# A nanobody against a cadherin domain of human protocadherin-15

This site on human protocadherin-15 posed a mixed chemical problem. Aromatic and aliphatic side chains lay among charged groups and exposed backbone, so a binder had to cover greasy surface while accommodating polar neighbours.

Target sequence: TNSTYTVLVEENLPAGTTILQIEAKDVDLGANVSYRIRSPEVKHFFALHPFTGELSLLRSLDYEAFPDQEASITFLVEAFDIYGTMPPGIATVTVIVKDMNDYPPVF

Starting nanobody: QVQLQESGGGLVQAGGSLRLSCAASGSLSDYPLVGWYRQAPGKQREFVAISIDGYTKYAGSVKGRFTISRDNAKNTVYLQMNSLEPEDTAVYYCNVQDSYGNYWGQGTQVTVSA

Modelled complex:
């Protein structure tokens, strides 16, 4: 089965910050899995360790840099059974970028 | 469907080296995970080495002796096997995986004599 992750990330978090842990049980696989990001365009922003499942930032996110001003990006992660006995799993990840308040809120 | 053909197996004396090759019929760049597995007579097929996204992982029994690599321009996966031991005797299988499944070659025999 497929899983969906949603994570909120402040736009100024530094490179190297772990923002999400993907787990094999969330895609109905055992402990011996390997992960990758399917969507190559997001690899500029995110790293996914293939054997731990840790998703981390490669750079700080800029709220204004994401398309359509919606401040989110959704991508697929593949999970492979390294012993080849189970079909691959898919997880959907949505990262929501929190705008650091450069202006006070207007009430 | 991708077809895989292994080569480079054979008989080798303990301490020797072999390089296995696995030629893919299609573009190897379409298969993010590539790997080598082996099956000794009467045993279950076991993991030997994988490569994904520039990372590699090896079975403990081969770490430091075997090296997996891939050449996408040649559509070929390699396994360099050094310091071979009789316990490495097995049929070696190439495997590639994409989001839809995994695909196996027919195997190549490696026999390591004492």
């Amino acid at each position: 089965t497929n899983s969906t992750y949603t994570v909120l990330v402040e736009e100024n978090l530094p490179a190297g910050t772990t923002i999400l842990q993907i787990e094999a049980k969330d895609v109905d696989l055992g402990a011996n899995v390997s992960y990758r990001i399917r969507s190559p365009e997001v690899k500029h922003f995110f790293a996914l360790h293939p054997f731990t499942g840790e998703l981390s930032l490669l750079r700080s996110l800029d709220y204004e840099a994401f398309p359509d001003q919606e401040a989110s990006i959704t991508f697929l992660v593949e999970a492979f059974d390294i012993y080849g006995t189970m079909p691959p799993g898919i997880a959907t990840v949505t990262v929501i970028v929190k705008d650091m308040n450069d202006y006070p809120p207007v009430f | 469907q991708v077809q895989l053909q292994e080569s480079g197996g054979g008989l080798v004396q303990a301490g020797g080296s072999l390089r296995l090759s696995c030629a893919a019929s299609g573009s190897l760049s379409d298969y993010p995970l590539v790997g080598w597995y082996r099956q000794a007579p009467g045993k279950q097929r076991e993991f030997v080495a994988i490569s994904i996204d520039g990372y590699t992982k090896y079975a403990g029994s081969v770490k430091g002796r075997f090296t997996i690599s891939r050449d996408n321009a040649k559509n070929t996966v390699y396994l360099q096997m050094n310091s071979l031991e009789p316990e490495d005797t097995a049929v070696y299988y190439c495997n590639v995986q994409d989001s839809y499944g995994n695909y196996w070659g027919q195997g190549t025999q490696v026999t390591v004599s004492a």

Numbering runs sequentially along each chain, not by an antibody convention, and all edits were to the binder. Every structure and outcome was computed, and none was tested by experiment.

## The CDR3 and CDR1 contacts

The first variant changed glutamine 97 to arginine in CDR3. The glutamine had touched target Phe80 and hydrogen-bonded to the backbone of target Asp81. The edit made for a better predicted binder and was kept. Arg97 bonded to the backbone of both Asp81 and Ile82 on the target, probably because its long side chain offered several donors to the carbonyls there.

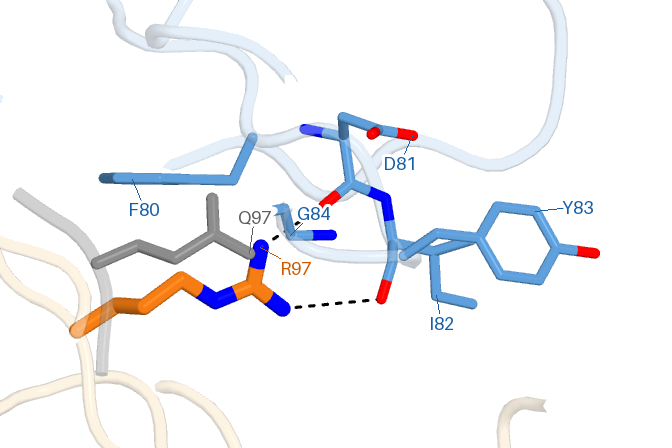
Glutamine 97 to arginine near target Phe80 to Gly84, with the old side chain gray, the new one orange and the target blue. Only one of the repeated predictions is pictured each time, with dashes for its possible hydrogen bonds; the text counts only contacts that most of the models share.

Next came proline 32 to tyrosine in CDR1, where the proline had rested against target Arg36. Built into the best design so far, it tightened predicted binding and was carried forward. Tyr32 met both Arg36 and Phe80 of the target, plausibly because a flat ring suits guanidinium and aromatic partners alike. Binder Asp53 lost its salt bridge to target Arg36.

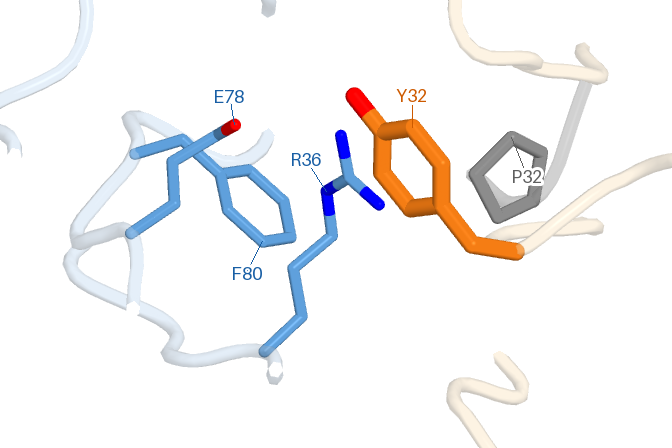
Proline 32 to tyrosine beside target Arg36, Glu78 and Phe80.

Leucine 33 to isoleucine altered a CDR1 residue that touched target Phe80. The prediction was a probable impairment. Ile33 reached target Arg36 as well, but binder Tyr32 lost both its partners, suggesting that branching near the backbone had displaced the neighbouring ring.

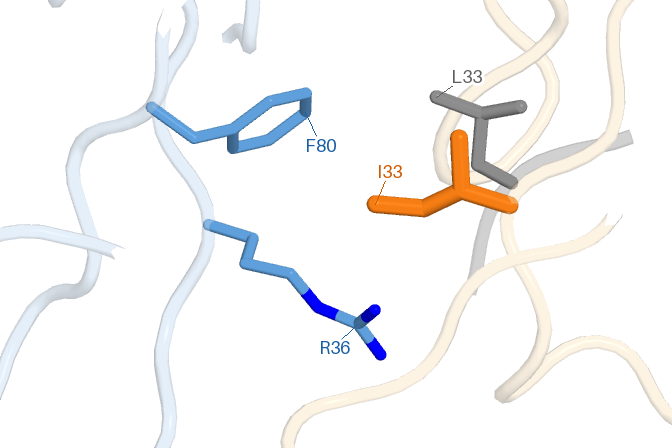
Leucine 33 to isoleucine beside target Arg36 and Phe80.

Tyrosine 32 to tryptophan was paired with arginine 97 to serine. The tyrosine had lain against target Arg36 and Phe80, while the arginine had held the target's Asp81 and Ile82 backbone and touched its Ile82 and Tyr83. Introducing the pair sharply lowered predicted binding. No reliable complex emerged, and neither edit could be blamed alone.

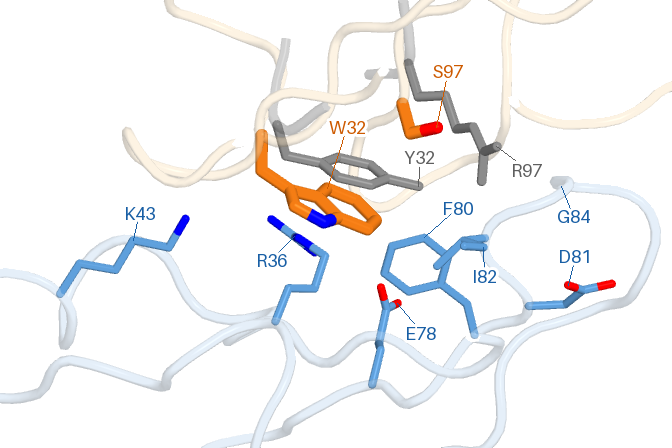
Tyrosine 32 to tryptophan and arginine 97 to serine near target Arg36, Phe80, Asp81 and Ile82.

Leucine 33 to isoleucine was then combined with arginine 97 to serine, changing a contact with target Phe80 and the same backbone bonds. This made for a far worse predicted binder, with no dependable placement. Ile33 alone had cost less, so serine probably added to the damage, being too short to replace the arginine's bonds.

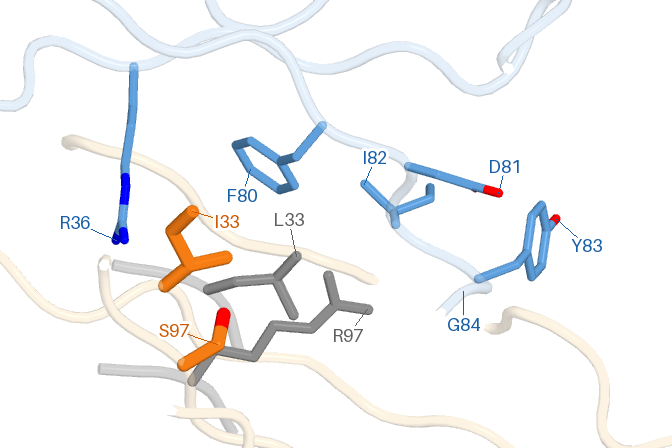
Leucine 33 to isoleucine and arginine 97 to serine near target Arg36 and Phe80 to Gly84.

## CDR2 and the wider interface

Lysine 57 to arginine changed a CDR2 residue that bonded to the backbone of target Ala31 and touched target Phe51. The edit roughly preserved predicted binding, and lysine stayed. Arginine made the same contacts, so either long, positive side chain seemed to serve.

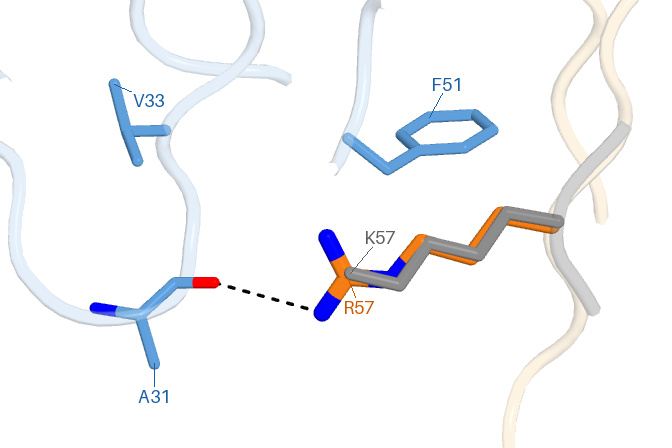
Lysine 57 to arginine beside target Ala31, Val33 and Phe51.

Isoleucine 50 to alanine came with isoleucine 52 to arginine, both in CDR2. Ile50 had touched target Phe51 and Ile82, and Ile52 had covered target Pro50, Phe51 and Phe80. The modelled result was a severe impairment. Ala50 no longer reached target Ile82. Arg52 bonded to target Ser34 but sat close to the like charge of target Arg36, and binder Tyr32 and Leu33 lost their hold on target Phe80. Lost packing and repulsion may both have contributed.

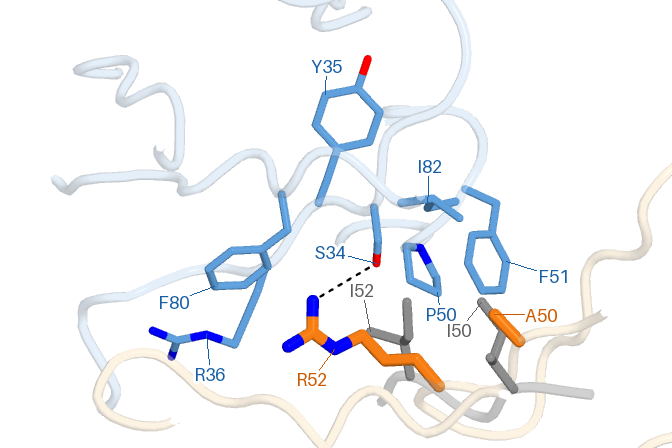
Isoleucine 50 to alanine and isoleucine 52 to arginine near target Ser34, Arg36, Phe51, Phe80 and Ile82.

Lysine 57 to leucine and arginine 97 to tyrosine replaced the side chains bonding to target backbone at Ala31 and at Asp81 and Ile82, respectively. Introducing both greatly lowered predicted binding. The complex could not be modelled with confidence, perhaps because two polar anchors had gone at once.

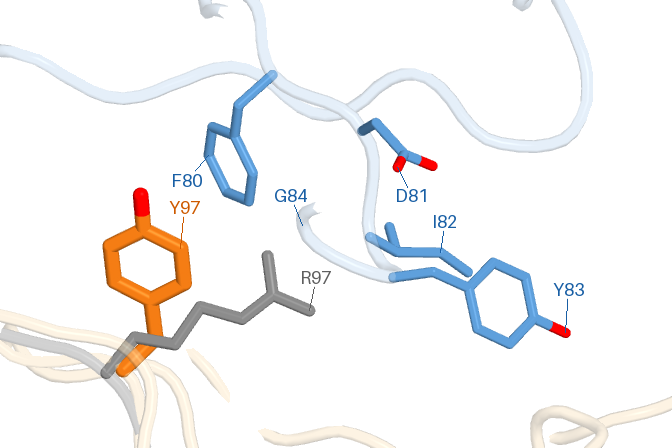
Arginine 97 to tyrosine near target Phe80 to Gly84, with the variant laid onto the earlier design's pose.

Tyrosine 55 to threonine, in CDR2, accompanied arginine 97 to histidine. The tyrosine had touched target His49, Pro50 and Phe51, and the arginine had supplied its usual backbone bonds. The pair made for a worse predicted binder. Thr55 kept the proline and phenylalanine contacts, while His97 instead touched target Phe80 and made a backbone hydrogen bond with target Arg36. Binder Tyr32 lost both partners. That rearrangement may explain the decline, though neither edit was isolated.

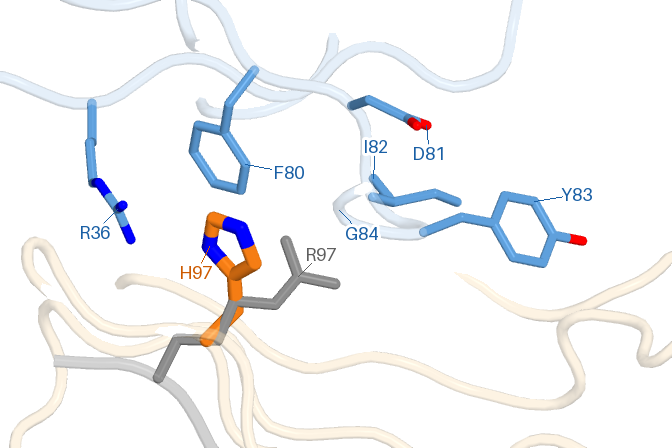
Arginine 97 to histidine near target Arg36 and Phe80 to Gly84.

Isoleucine 52 to valine and tyrosine 55 to valine trimmed two residues that shared target Pro50 and Phe51, the first also reaching target Phe80 and the second target His49. In the best design so far, they tightened predicted binding, and both were kept. Val52 retained every partner, and Val55 gave up only the histidine. Compact side chains may have fitted more easily, but the contacts did not explain the gain or assign it to either edit.

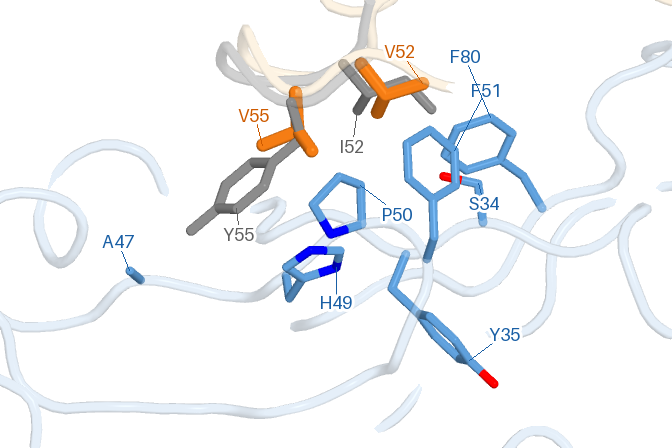
Isoleucine 52 to valine and tyrosine 55 to valine near target His49, Pro50, Phe51 and Phe80.

## Around target Arg36

Tyrosine 32 to tryptophan was now tried alone, replacing the ring against target Arg36 and Phe80. A probable impairment was predicted. Trp32 touched the same residues, so the contacts gave no explanation, though the larger ring may have fitted less well.

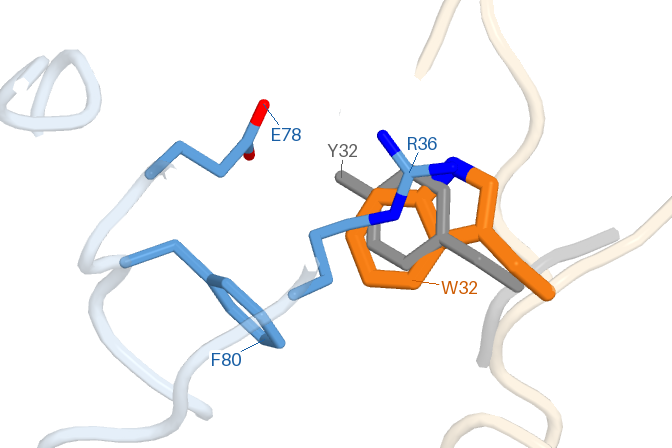
Tyrosine 32 to tryptophan beside target Arg36, Glu78 and Phe80.

Tyrosine 32 to arginine altered the same contact with target Arg36 and Phe80. Introducing it steeply lowered predicted binding, leaving no trustworthy model of the complex. Losing the ring and placing a positive charge by the target's arginine were both plausible causes.

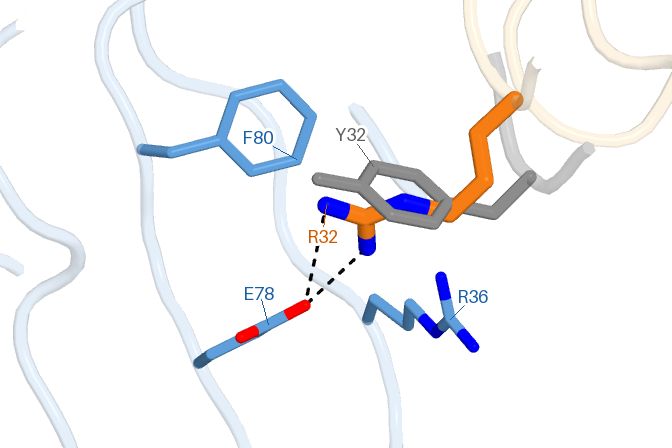
Tyrosine 32 to arginine beside target Arg36, Glu78 and Phe80.

Tyrosine 32 to asparagine was joined by aspartate 53 to valine. The tyrosine had covered target Arg36 and Phe80, whereas the CDR2 aspartate only grazed target Tyr35, Arg36 and Lys43. Together they made for a much worse predicted binder, without a credible docked position. Removal of the ring, the charge or both could have been responsible.

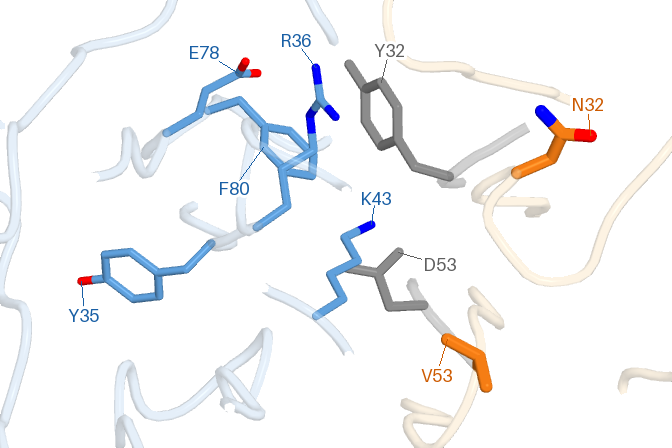
Tyrosine 32 to asparagine and aspartate 53 to valine near target Arg36, Lys43 and Phe80, laid onto the earlier design's pose.

Aspartate 53 to isoleucine changed that lightly touching residue by itself. The edit greatly loosened predicted binding, and no convincing complex formed. The aspartate's sparse contacts did not account for this, but its charge may have complemented target Arg36 and Lys43 at a distance, or it may have supported the loop's shape.

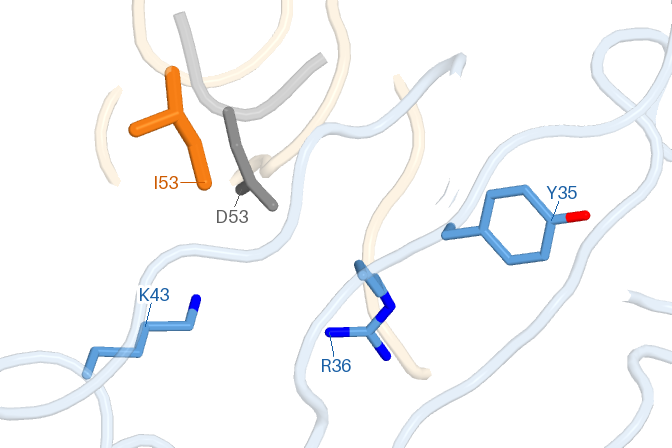
Aspartate 53 to isoleucine near target Tyr35, Arg36 and Lys43, laid onto the earlier design's pose.

## Around target Phe80

Valine 52 to phenylalanine enlarged the side chain nestled among target Pro50, Phe51 and Phe80. The prediction was a major impairment. The binder found no reliable position, probably because the ring was too bulky for a space that had accepted valine and isoleucine.

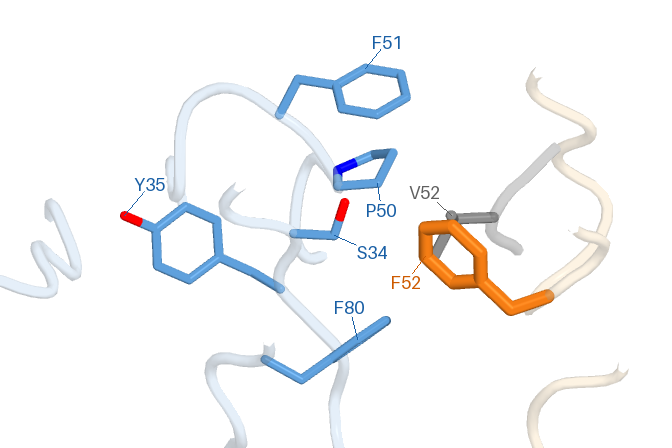
Valine 52 to phenylalanine near target Ser34, Tyr35, Pro50, Phe51 and Phe80.

Arginine 97 to leucine replaced the residue that bonded to the target's Asp81 and Ile82 backbone and touched the latter residue. Introducing it lowered predicted binding. Leu97 leaned on target Phe80 instead, and binder Phe47 lost its packing against target Tyr83. A greasy contact apparently could not repay the missing hydrogen bonds.

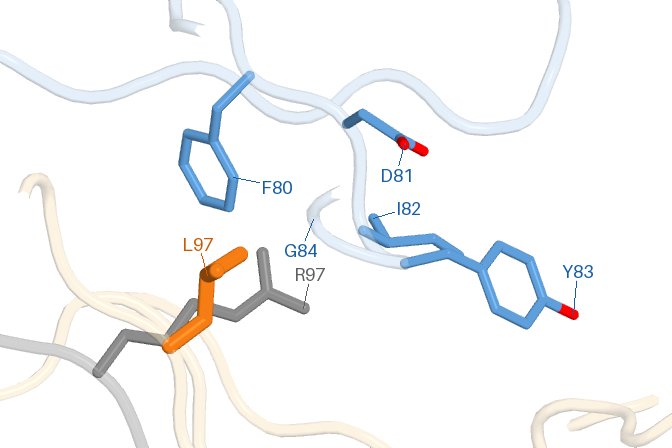
Arginine 97 to leucine near target Phe80 to Gly84.

Valine 52 to alanine shortened the side chain among target Pro50, Phe51 and Phe80. It made for a far worse predicted binder. Ala52 no longer reached the target's Phe80, and the binder shifted. New hydrogen bonds from binder Tyr32 and Arg97 evidently did not compensate for what was probably an underfilled space.

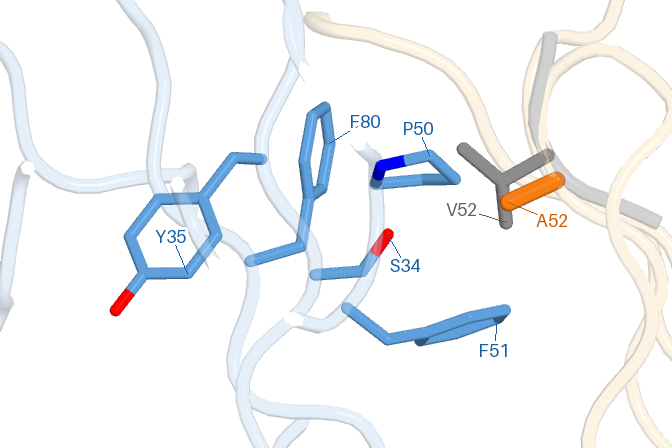
Valine 52 to alanine near target Ser34, Tyr35, Pro50, Phe51 and Phe80.

## What the target wanted

The best design overall carried Tyr32, Val52, Val55 and Arg97. It was predicted to bind far better than the starting nanobody, though its modelled interface was only moderately certain.

Final sequence: QVQLQESGGGLVQAGGSLRLSCAASGSLSDYYLVGWYRQAPGKQREFVAISVDGVTKYAGSVKGRFTISRDNAKNTVYLQMNSLEPEDTAVYYCNVRDSYGNYWGQGTQVTVSA

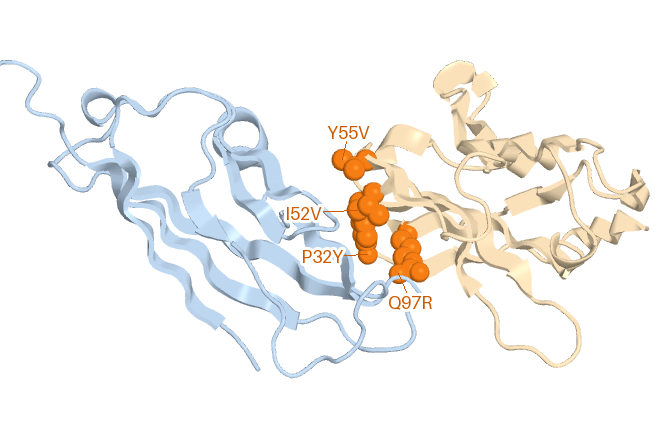
The final complex, with the target pale blue, the binder pale orange and the changed side chains as orange spheres.

The predictions favored tyrosine at binder position 32, against target Arg36 and Phe80, with leucine beside it at 33. They favored arginine at 97 to bond to the target's Asp81 and Ile82 backbone, and a medium aliphatic residue at 52 among target Pro50, Phe51 and Phe80, with valine at both 52 and 55 the best combination tried. Lysine or arginine served at 57. Binder Ile50 bridged target Phe51 and Ile82, while framework Tyr37 and Phe47, never varied, held target Ile82 and Tyr83.

The predictions argued against a ring or an alanine at 52, new positive charge near target Arg36, and side chains at 97 that gave up the backbone bonds. They also disfavored a hydrophobic replacement for binder Asp53, however little that residue appeared to touch.